# Minibinder designs against vacuolar protein sorting-associated protein 28

The target is vacuolar protein sorting-associated protein 28 from Basidiomycota.

Target sequence: MDHPAALHRIQVGVPATVEHSSEAGPETAKWVAETTQWFITFADALKLGMRAKDQLHPHLQELVTSYARFKGSKDWEGRSKMVGWLITLNGMKASEQLTEEQVRQLSFDIEHAYGEFLRSLSSKEDHS

Starting binder sequence: QLLEREMNEAIEEAVDYIMNQPGLSKSEKLLLIVKAVAIIIRIYRRRRLRELLLERRRRRRNRQ

Here is the predicted structure of the unmutated complex.
Amino acid sequence: MDHPAALHRIQVGVPATVEHSSEAGPETAKWVAETTQWFITFADALKLGMRAKDQLHPHLQELVTSYARFKGSKDWEGRSKMVGWLITLNGMKASEQLTEEQVRQLSFDIEHAYGEFLRSLSSKEDHS
Amino acid sequence: QLLEREMNEAIEEAVDYIMNQPGLSKSEKLLLIVKAVAIIIRIYRRRRLRELLLERRRRRRNRQ
């Protein structure tokens, strides 16, 4: 059983924390671009039929690492679910594949997390 | 490899361009960045797919 050292690093958080609530500086813009790229890359990997641990784990790892750099994300449902998927993948053998049911649920959880991410980019100025 | 580097450069250029636009709010800039990244990735994915299809046709021709 493989325990994810990378998952531990994500949960503890390397403190390159970025505050997104009031400023649109260069660091925030870079974070948004990187996080968007990882969301789209992972979602596309699933659509292309990637199901094996070795194919999915590195992409999900990068996505969660980027996502977790935002302090406000620690209470998001999508973050918790993606961390749960990292735990699941980490317990799998390298070539082991997710089932169709797991792929459907993972796709739903990624889409939900993406929605939370997009809503976080809306300014609190609107307070909706 | 070369396509990935070109893609990353295009993303960086788009981010710089958007961040320097006057008259856009923080939210507008960030959401435009999301849209720009999505478009750029789709352009490069389409180029990659086209290259793979051309490679398949070349291989099929060589087998005859």

All structures and binding effects described here are model predictions, not experimental findings.

## p.Met19Gln + p.Ile33Lys

These replacements sharply decrease predicted affinity relative to the starting binder, the first baseline. Met19 in binder helix 1 originally rests against target Ala24 and Ala29, and Ile33 in helix 2 against target Ala29, Val32 and Ala33. The variant cannot be placed reliably, but polar groups probably suit this nonpolar surface poorly.

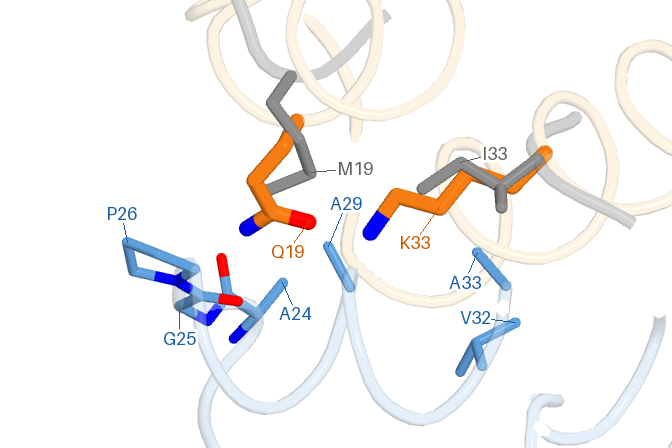
p.Met19Gln + p.Ile33Lys overlaid on the earlier pose near target Ala24, Ala29, Val32 and Ala33, with old side chains gray, new ones orange and target residues blue. Dashes in these pictures mark polar contacts in a single prediction; a bond that most other predictions lack is treated as absent in the text.

## p.Ile11Phe + p.Ile33Val + p.Arg45Phe

With these replacements, the binder is predicted to bind far less tightly. Phe11 meets target Gln37, which isoleucine only grazed, but the shorter Val33 keeps just target Ala33. Phe45 gives up arginine's salt bridge to target Asp44 and finds no stable partner. Either loss could contribute.

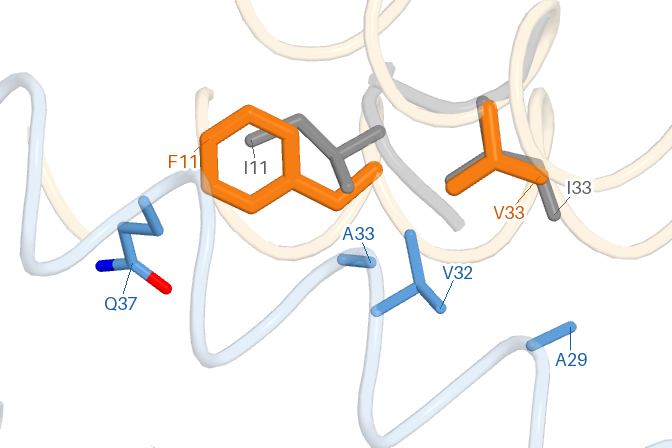
p.Ile11Phe and p.Ile33Val with target Ala29, Val32, Ala33 and Gln37.

## p.Met7Arg + p.Lys26Phe

This design outperforms the baseline in predicted binding and replaces it. Binder position 7 still only brushes target Gln37. In helix 2, Lys26 lay against target Glu23 and Ala24, whereas Phe26 covers target Gly25, Thr28, Lys124 and Glu125. Binder Leu30 gains target Lys124, while binder Ile33 loses target Val32. The ring's broader coverage is the likelier cause, though it is not tested alone.

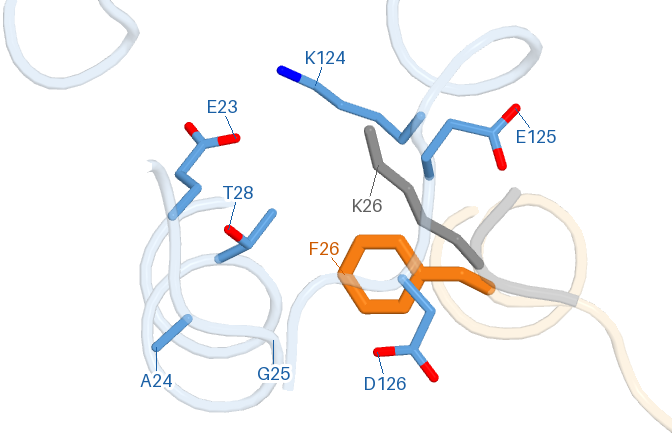
p.Lys26Phe with target Glu23, Ala24, Gly25, Thr28, Lys124 and Glu125.

## p.Arg7Glu + p.Met19Phe + p.Ser27Asn

Predicted affinity stands about level with the baseline, which is retained. Glu7 gains a hydrogen bond to target Gln37, and Phe19 shifts from target Ala29 to Gly25 and Pro26. Asn27 touches target Leu121 but lacks serine's hydrogen bonds to the backbone there. Binder helix 1 gains further contacts, while binder Arg45 loses its salt bridge, so gains and losses may cancel.

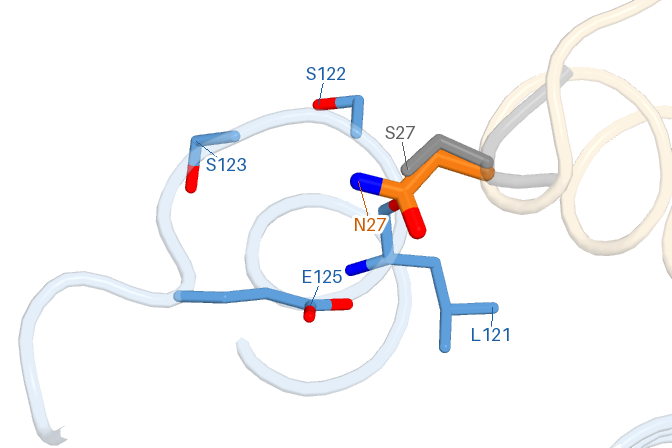
p.Ser27Asn near target Leu121 and Ser122, with the old binder overlaid on the new pose.

## p.Ile41Ala + p.Arg45Phe + p.Leu49Met

Modelled binding improves, and this design becomes the baseline. All three positions lie in binder helix 2. Ala41 keeps isoleucine's contacts with target Gln37 and Ile40. Phe45 trades the salt bridge for packing against target Asp44, Ala45, Leu48 and Met50, and Met49 reaches target Leu48 and Met50, where leucine had no lasting contact.

Phe45 found no partner in the earlier design containing Ile41 and Leu49. The smaller alanine may let the helix settle closer, or methionine may complete a hydrophobic cluster; the effects are not separated.

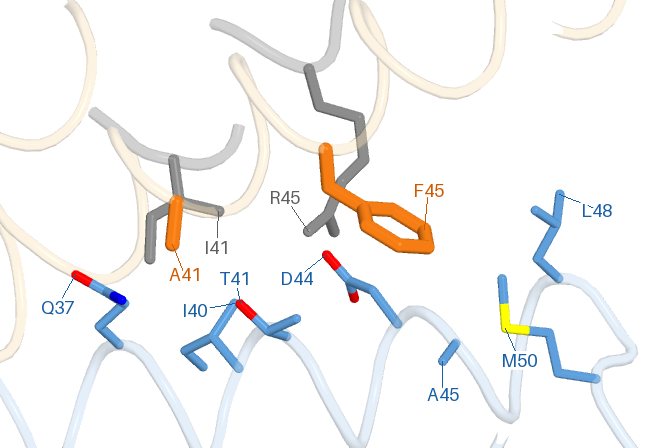
p.Ile41Ala and p.Arg45Phe with target Gln37, Ile40, Asp44, Ala45, Leu48 and Met50.

## p.Arg7Met + p.Leu30Glu + p.Phe45Leu

These changes greatly decrease the binder's predicted affinity and leave no dependable pose. In the baseline, binder Arg7 contacts target Gln37, Phe45 covers the patch around target Leu48, and Leu30 sits among target Thr28, Ala29, Val32 and Leu121. Burying a carboxylate in that last, largely nonpolar site is probably costly, although the other replacements may share responsibility.

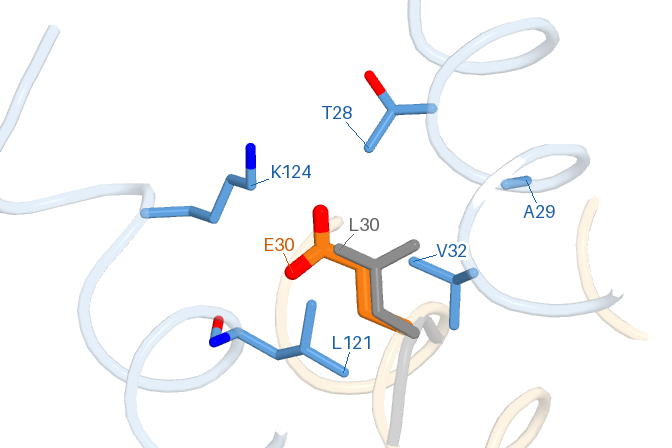
p.Leu30Glu overlaid on the earlier pose among target Thr28, Ala29, Val32 and Leu121.

## p.Ile11Val + p.Leu31Ile

The modelled binder appears to bind about as tightly, and the baseline stays. Val11 in helix 1 only skims target Gln37, which isoleucine packed against. Ile31 in helix 2 preserves leucine's contact with target Leu121. Both replacements conserve aliphatic character, which may explain the tolerance.

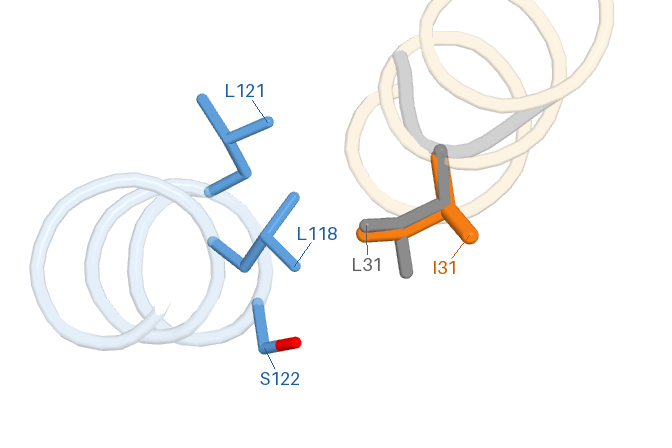
p.Leu31Ile with target Leu118, Leu121 and Ser122.

## p.Arg7Lys + p.Asp16Glu + p.Phe45Arg

This design falls far short of the baseline in predicted binding. Lys7 hydrogen-bonds to target Gln37, binder Ile11 loses that residue, and binder position 16 remains uninvolved. Arg45 restores the salt bridge to target Asp44 but abandons target Ala45, Leu48 and Met50. An exposed ion pair is apparently a poor exchange for that hydrophobic coverage.

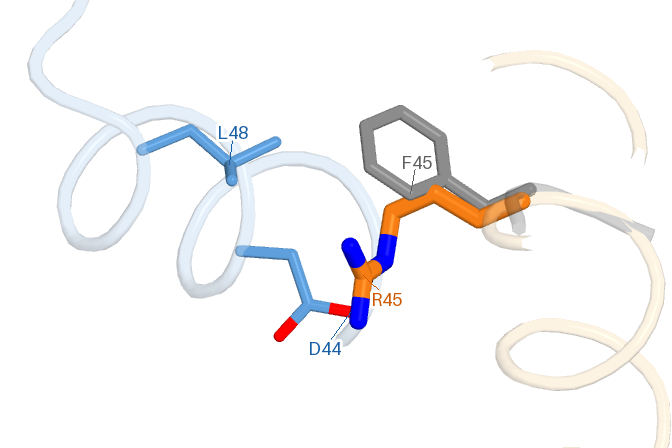
p.Phe45Arg near target Asp44 and Leu48, with the old binder overlaid on the new pose.

## p.Val37Thr + p.Ala41Tyr

Computed affinity stands far below the baseline's. Binder Thr37 keeps valine's contacts with target Thr36 and Gln37 but loses target Ala33. Binder Tyr41 leaves target Gln37 and hydrogen-bonds to target Thr41. Binder Arg7 and Phe45 each lose a contact too, suggesting that the bulky ring pushes the helices apart, though threonine's polarity may also matter.

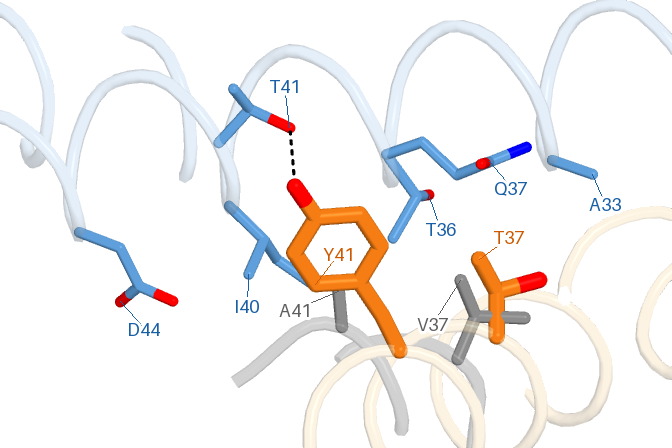
p.Val37Thr + p.Ala41Tyr with target Ala33, Thr36, Gln37, Ile40 and Thr41.

## p.Arg7Thr + p.Leu31Asn

Predicted binding deteriorates versus the baseline. The short Thr7 scarcely reaches target Gln37, and polar Asn31 loses leucine's contact with target Leu121. Binder Arg46 gains a salt bridge to target Asp44 but also approaches the like-charged target Lys47. Neither this nor a new contact between binder Phe45 and target Thr41 appears to compensate.

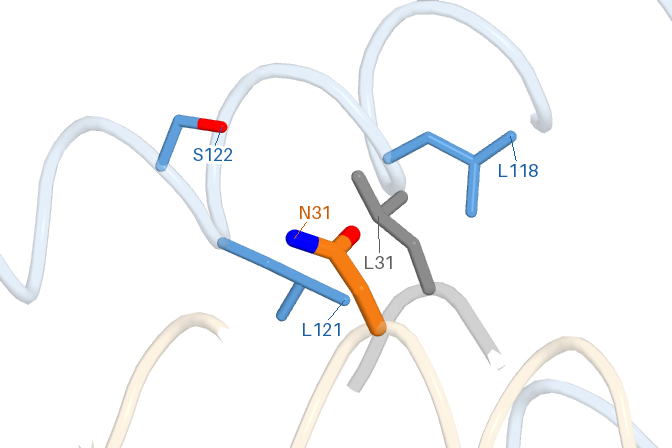
p.Leu31Asn with target Leu118, Leu121 and Ser122.

## p.Ile33Leu + p.Ala38Val

These replacements leave predicted affinity essentially unaltered and are not kept. In binder helix 2, Leu33 covers target Ala29 and Ala33 as isoleucine did, and Val38 meets target Ile40 as alanine did. Unlike the earlier valine at binder position 33, leucine seems long enough to span both alanines.

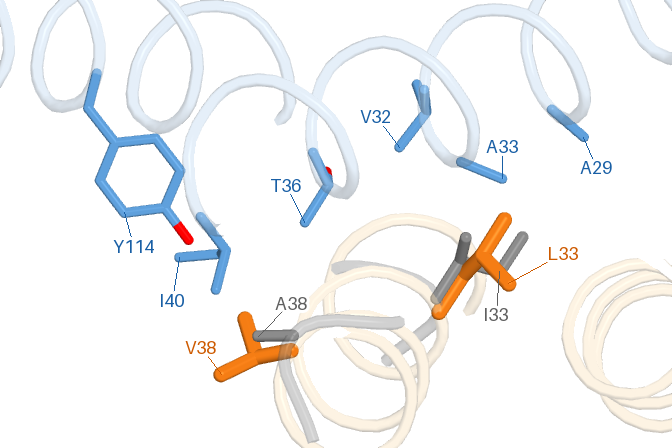
p.Ile33Leu + p.Ala38Val with target Ala29, Ala33 and Ile40.

## p.Leu31Thr + p.Arg42Phe

With this pair, the binder is expected to bind much less tightly. Thr31, like asparagine before it, loses target Leu121. Arg42 in helix 2 packed against target Ile40 and formed a salt bridge with target Asp44, whereas Phe42 hardly reaches either. Removing a positive charge near target Lys47 apparently does not offset these losses.

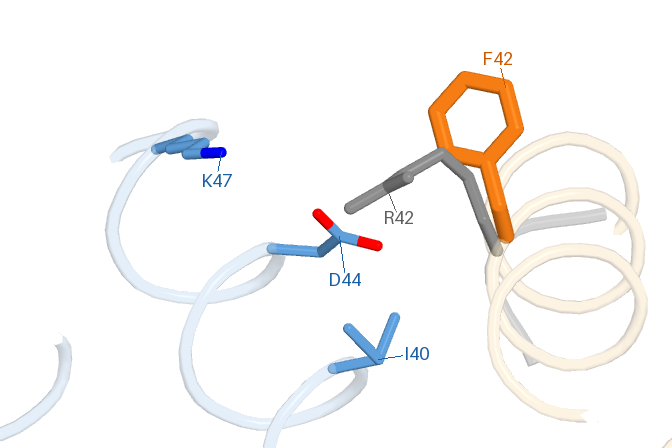
p.Arg42Phe with target Ile40, Asp44 and Lys47.

## p.Ile11Tyr + p.Ser25Tyr + p.Val34Leu

This design underperforms the baseline in modelled binding. Tyr11 adds a hydrogen bond to target Gln37, while Tyr25, in the binder's loop, loses serine's faint contact with target Glu125. Leu34 extends beyond valine's partner, target Leu118, to target Thr36, Tyr114, Phe117 and Leu121. However, binder Ser27 and Leu31 lose target Leu121, and binder Arg7 loses target Gln37. The added bulk may displace neighbouring residues.

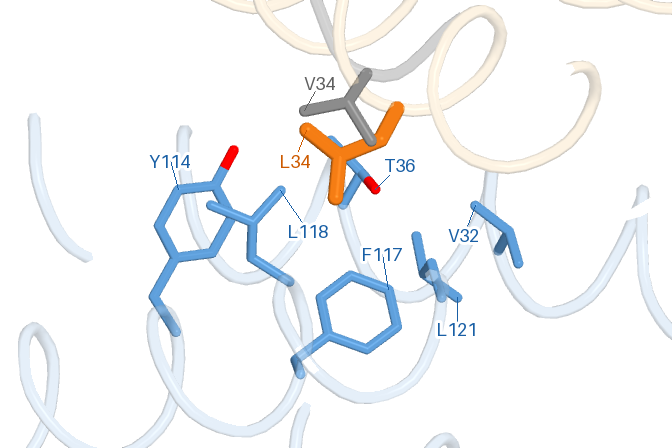
p.Val34Leu with target Thr36, Tyr114, Phe117, Leu118 and Leu121.

## p.Arg7Lys + p.Leu30Met

Predicted affinity is roughly level with the baseline, which stays. Lys7 exchanges packing for a hydrogen bond to target Gln37, and Met30 reproduces leucine's contacts with target Thr28, Ala29, Val32 and Leu121, consistent with a site that prefers nonpolar side chains. Tolerance of Lys7 here further implicates Arg45 in the earlier design containing both.

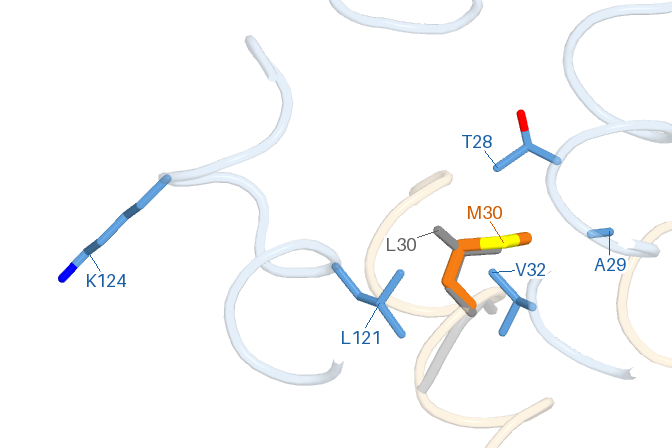
p.Leu30Met with target Thr28, Ala29, Val32 and Leu121.

## p.Ile11Arg + p.Ser27Glu

Computed binding improves over the baseline, and both replacements are carried forward. Where isoleucine met only target Gln37, Arg11 lies along target Ala33, Glu34 and Gln37 and hydrogen-bonds to the last. Glu27 rests on target Ser122 without serine's hydrogen bond to the target Leu121 backbone, and binder Leu31 also loses that leucine. Arginine's reach and polar tip offer the likelier explanation, though neither replacement is isolated.

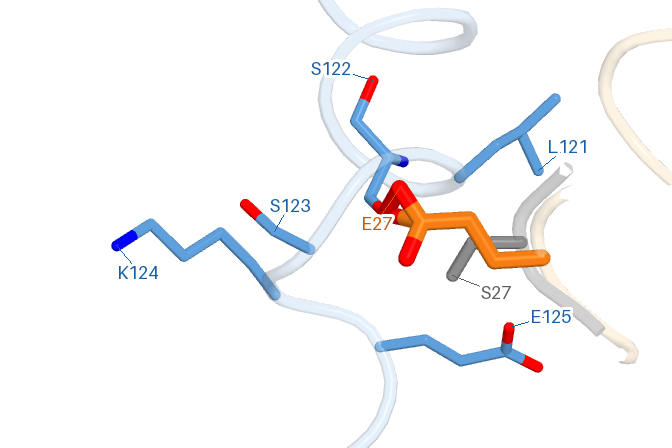
p.Ser27Glu with target Leu121, Ser122, Ser123 and Lys124.

## p.Arg7Phe + p.Arg11Lys + p.Met49Leu

These replacements markedly decrease predicted affinity. Phe7 keeps target Gln37 but loses target Trp38, which Arg7 reaches in the current baseline. Lys11 retains the hydrogen bond to target Gln37 but loses target Glu34, and Leu49 keeps target Leu48 without Met50. Binder Leu31 regains target Leu121, while binder Ala41 loses target Gln37. Several small losses probably accumulate.

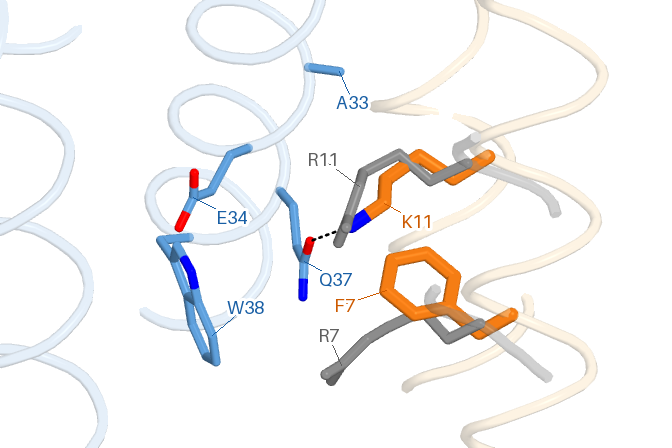
p.Arg7Phe and p.Arg11Lys with target Ala33, Glu34, Gln37 and Trp38.

## p.Gln1Ser + p.Asn8Asp + p.Glu27Thr

The binder is predicted to bind about as tightly, so the baseline is unchanged. Its first residue makes no lasting contact in either form. Asp8 hydrogen-bonds to target Gln37, which asparagine only grazed, while Thr27 largely relinquishes glutamate's contact with target Ser122. Glutamate therefore seems dispensable at binder position 27.

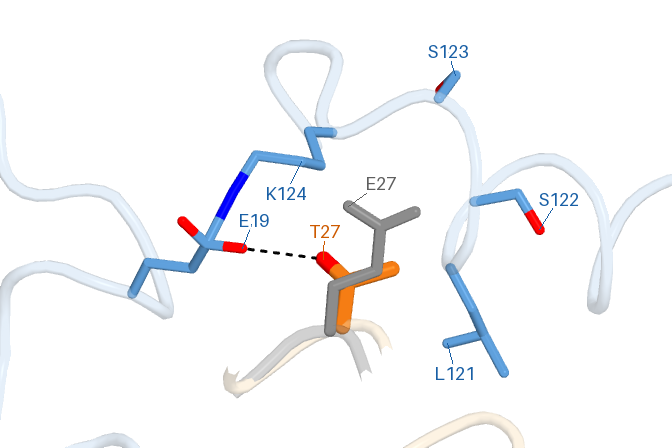
p.Glu27Thr with target Leu121, Ser122 and Ser123.

## The final design

The best design carries p.Met7Arg + p.Ile11Arg + p.Lys26Phe + p.Ser27Glu + p.Ile41Ala + p.Arg45Phe + p.Leu49Met. Its interface is modelled with confidence, and its predicted binding is far better than the starting binder's.

Final binder sequence: QLLERERNEAREEAVDYIMNQPGLSFEEKLLLIVKAVAIIARIYFRRRMRELLLERRRRRRNRQ

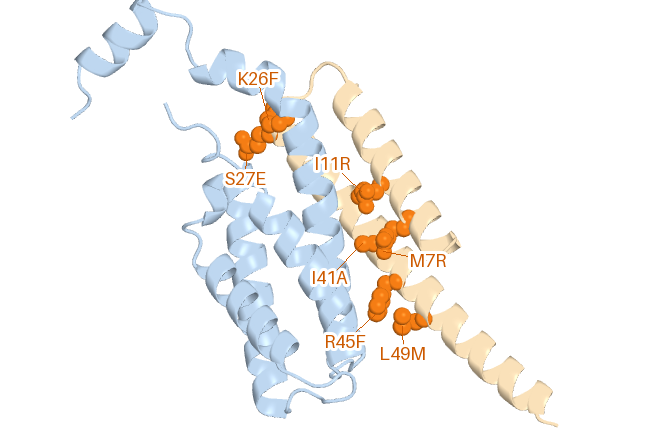
The final complex, with the target pale blue, the binder pale orange and side chains that differ from the start as orange spheres.

## What the target favors

The predictions favor a mostly nonpolar face on binder helix 2, laid along the target from Gly25 to Met50. At one end, they favor binder Phe26 over target Gly25 and Thr28, with leucine or methionine at 30 and isoleucine or leucine at 33 covering the surface around target Ala29. In the middle, compact residues suit the binder: valine at 34 and 37, alanine or valine at 38, and alanine at 41. At the other end, binder Phe45 and Met49 cover target Leu48 and Met50, while binder Arg42 pairs with target Asp44.

On binder helix 1, the predictions favor long polar side chains near target Gln37, particularly Arg11, with Arg7 alongside. Binder position 27 accepts several polar residues.

Designs fare worse in the models with charge at binder positions 30 or 33, valine at 33, polar residues at 31, leucine at 34, tyrosine at 41, or loss of Arg42 or the seated Phe45. Extra hydrogen bonds do not reliably make up for lost packing. Because every design combines replacements, these preferences for individual positions remain inferences.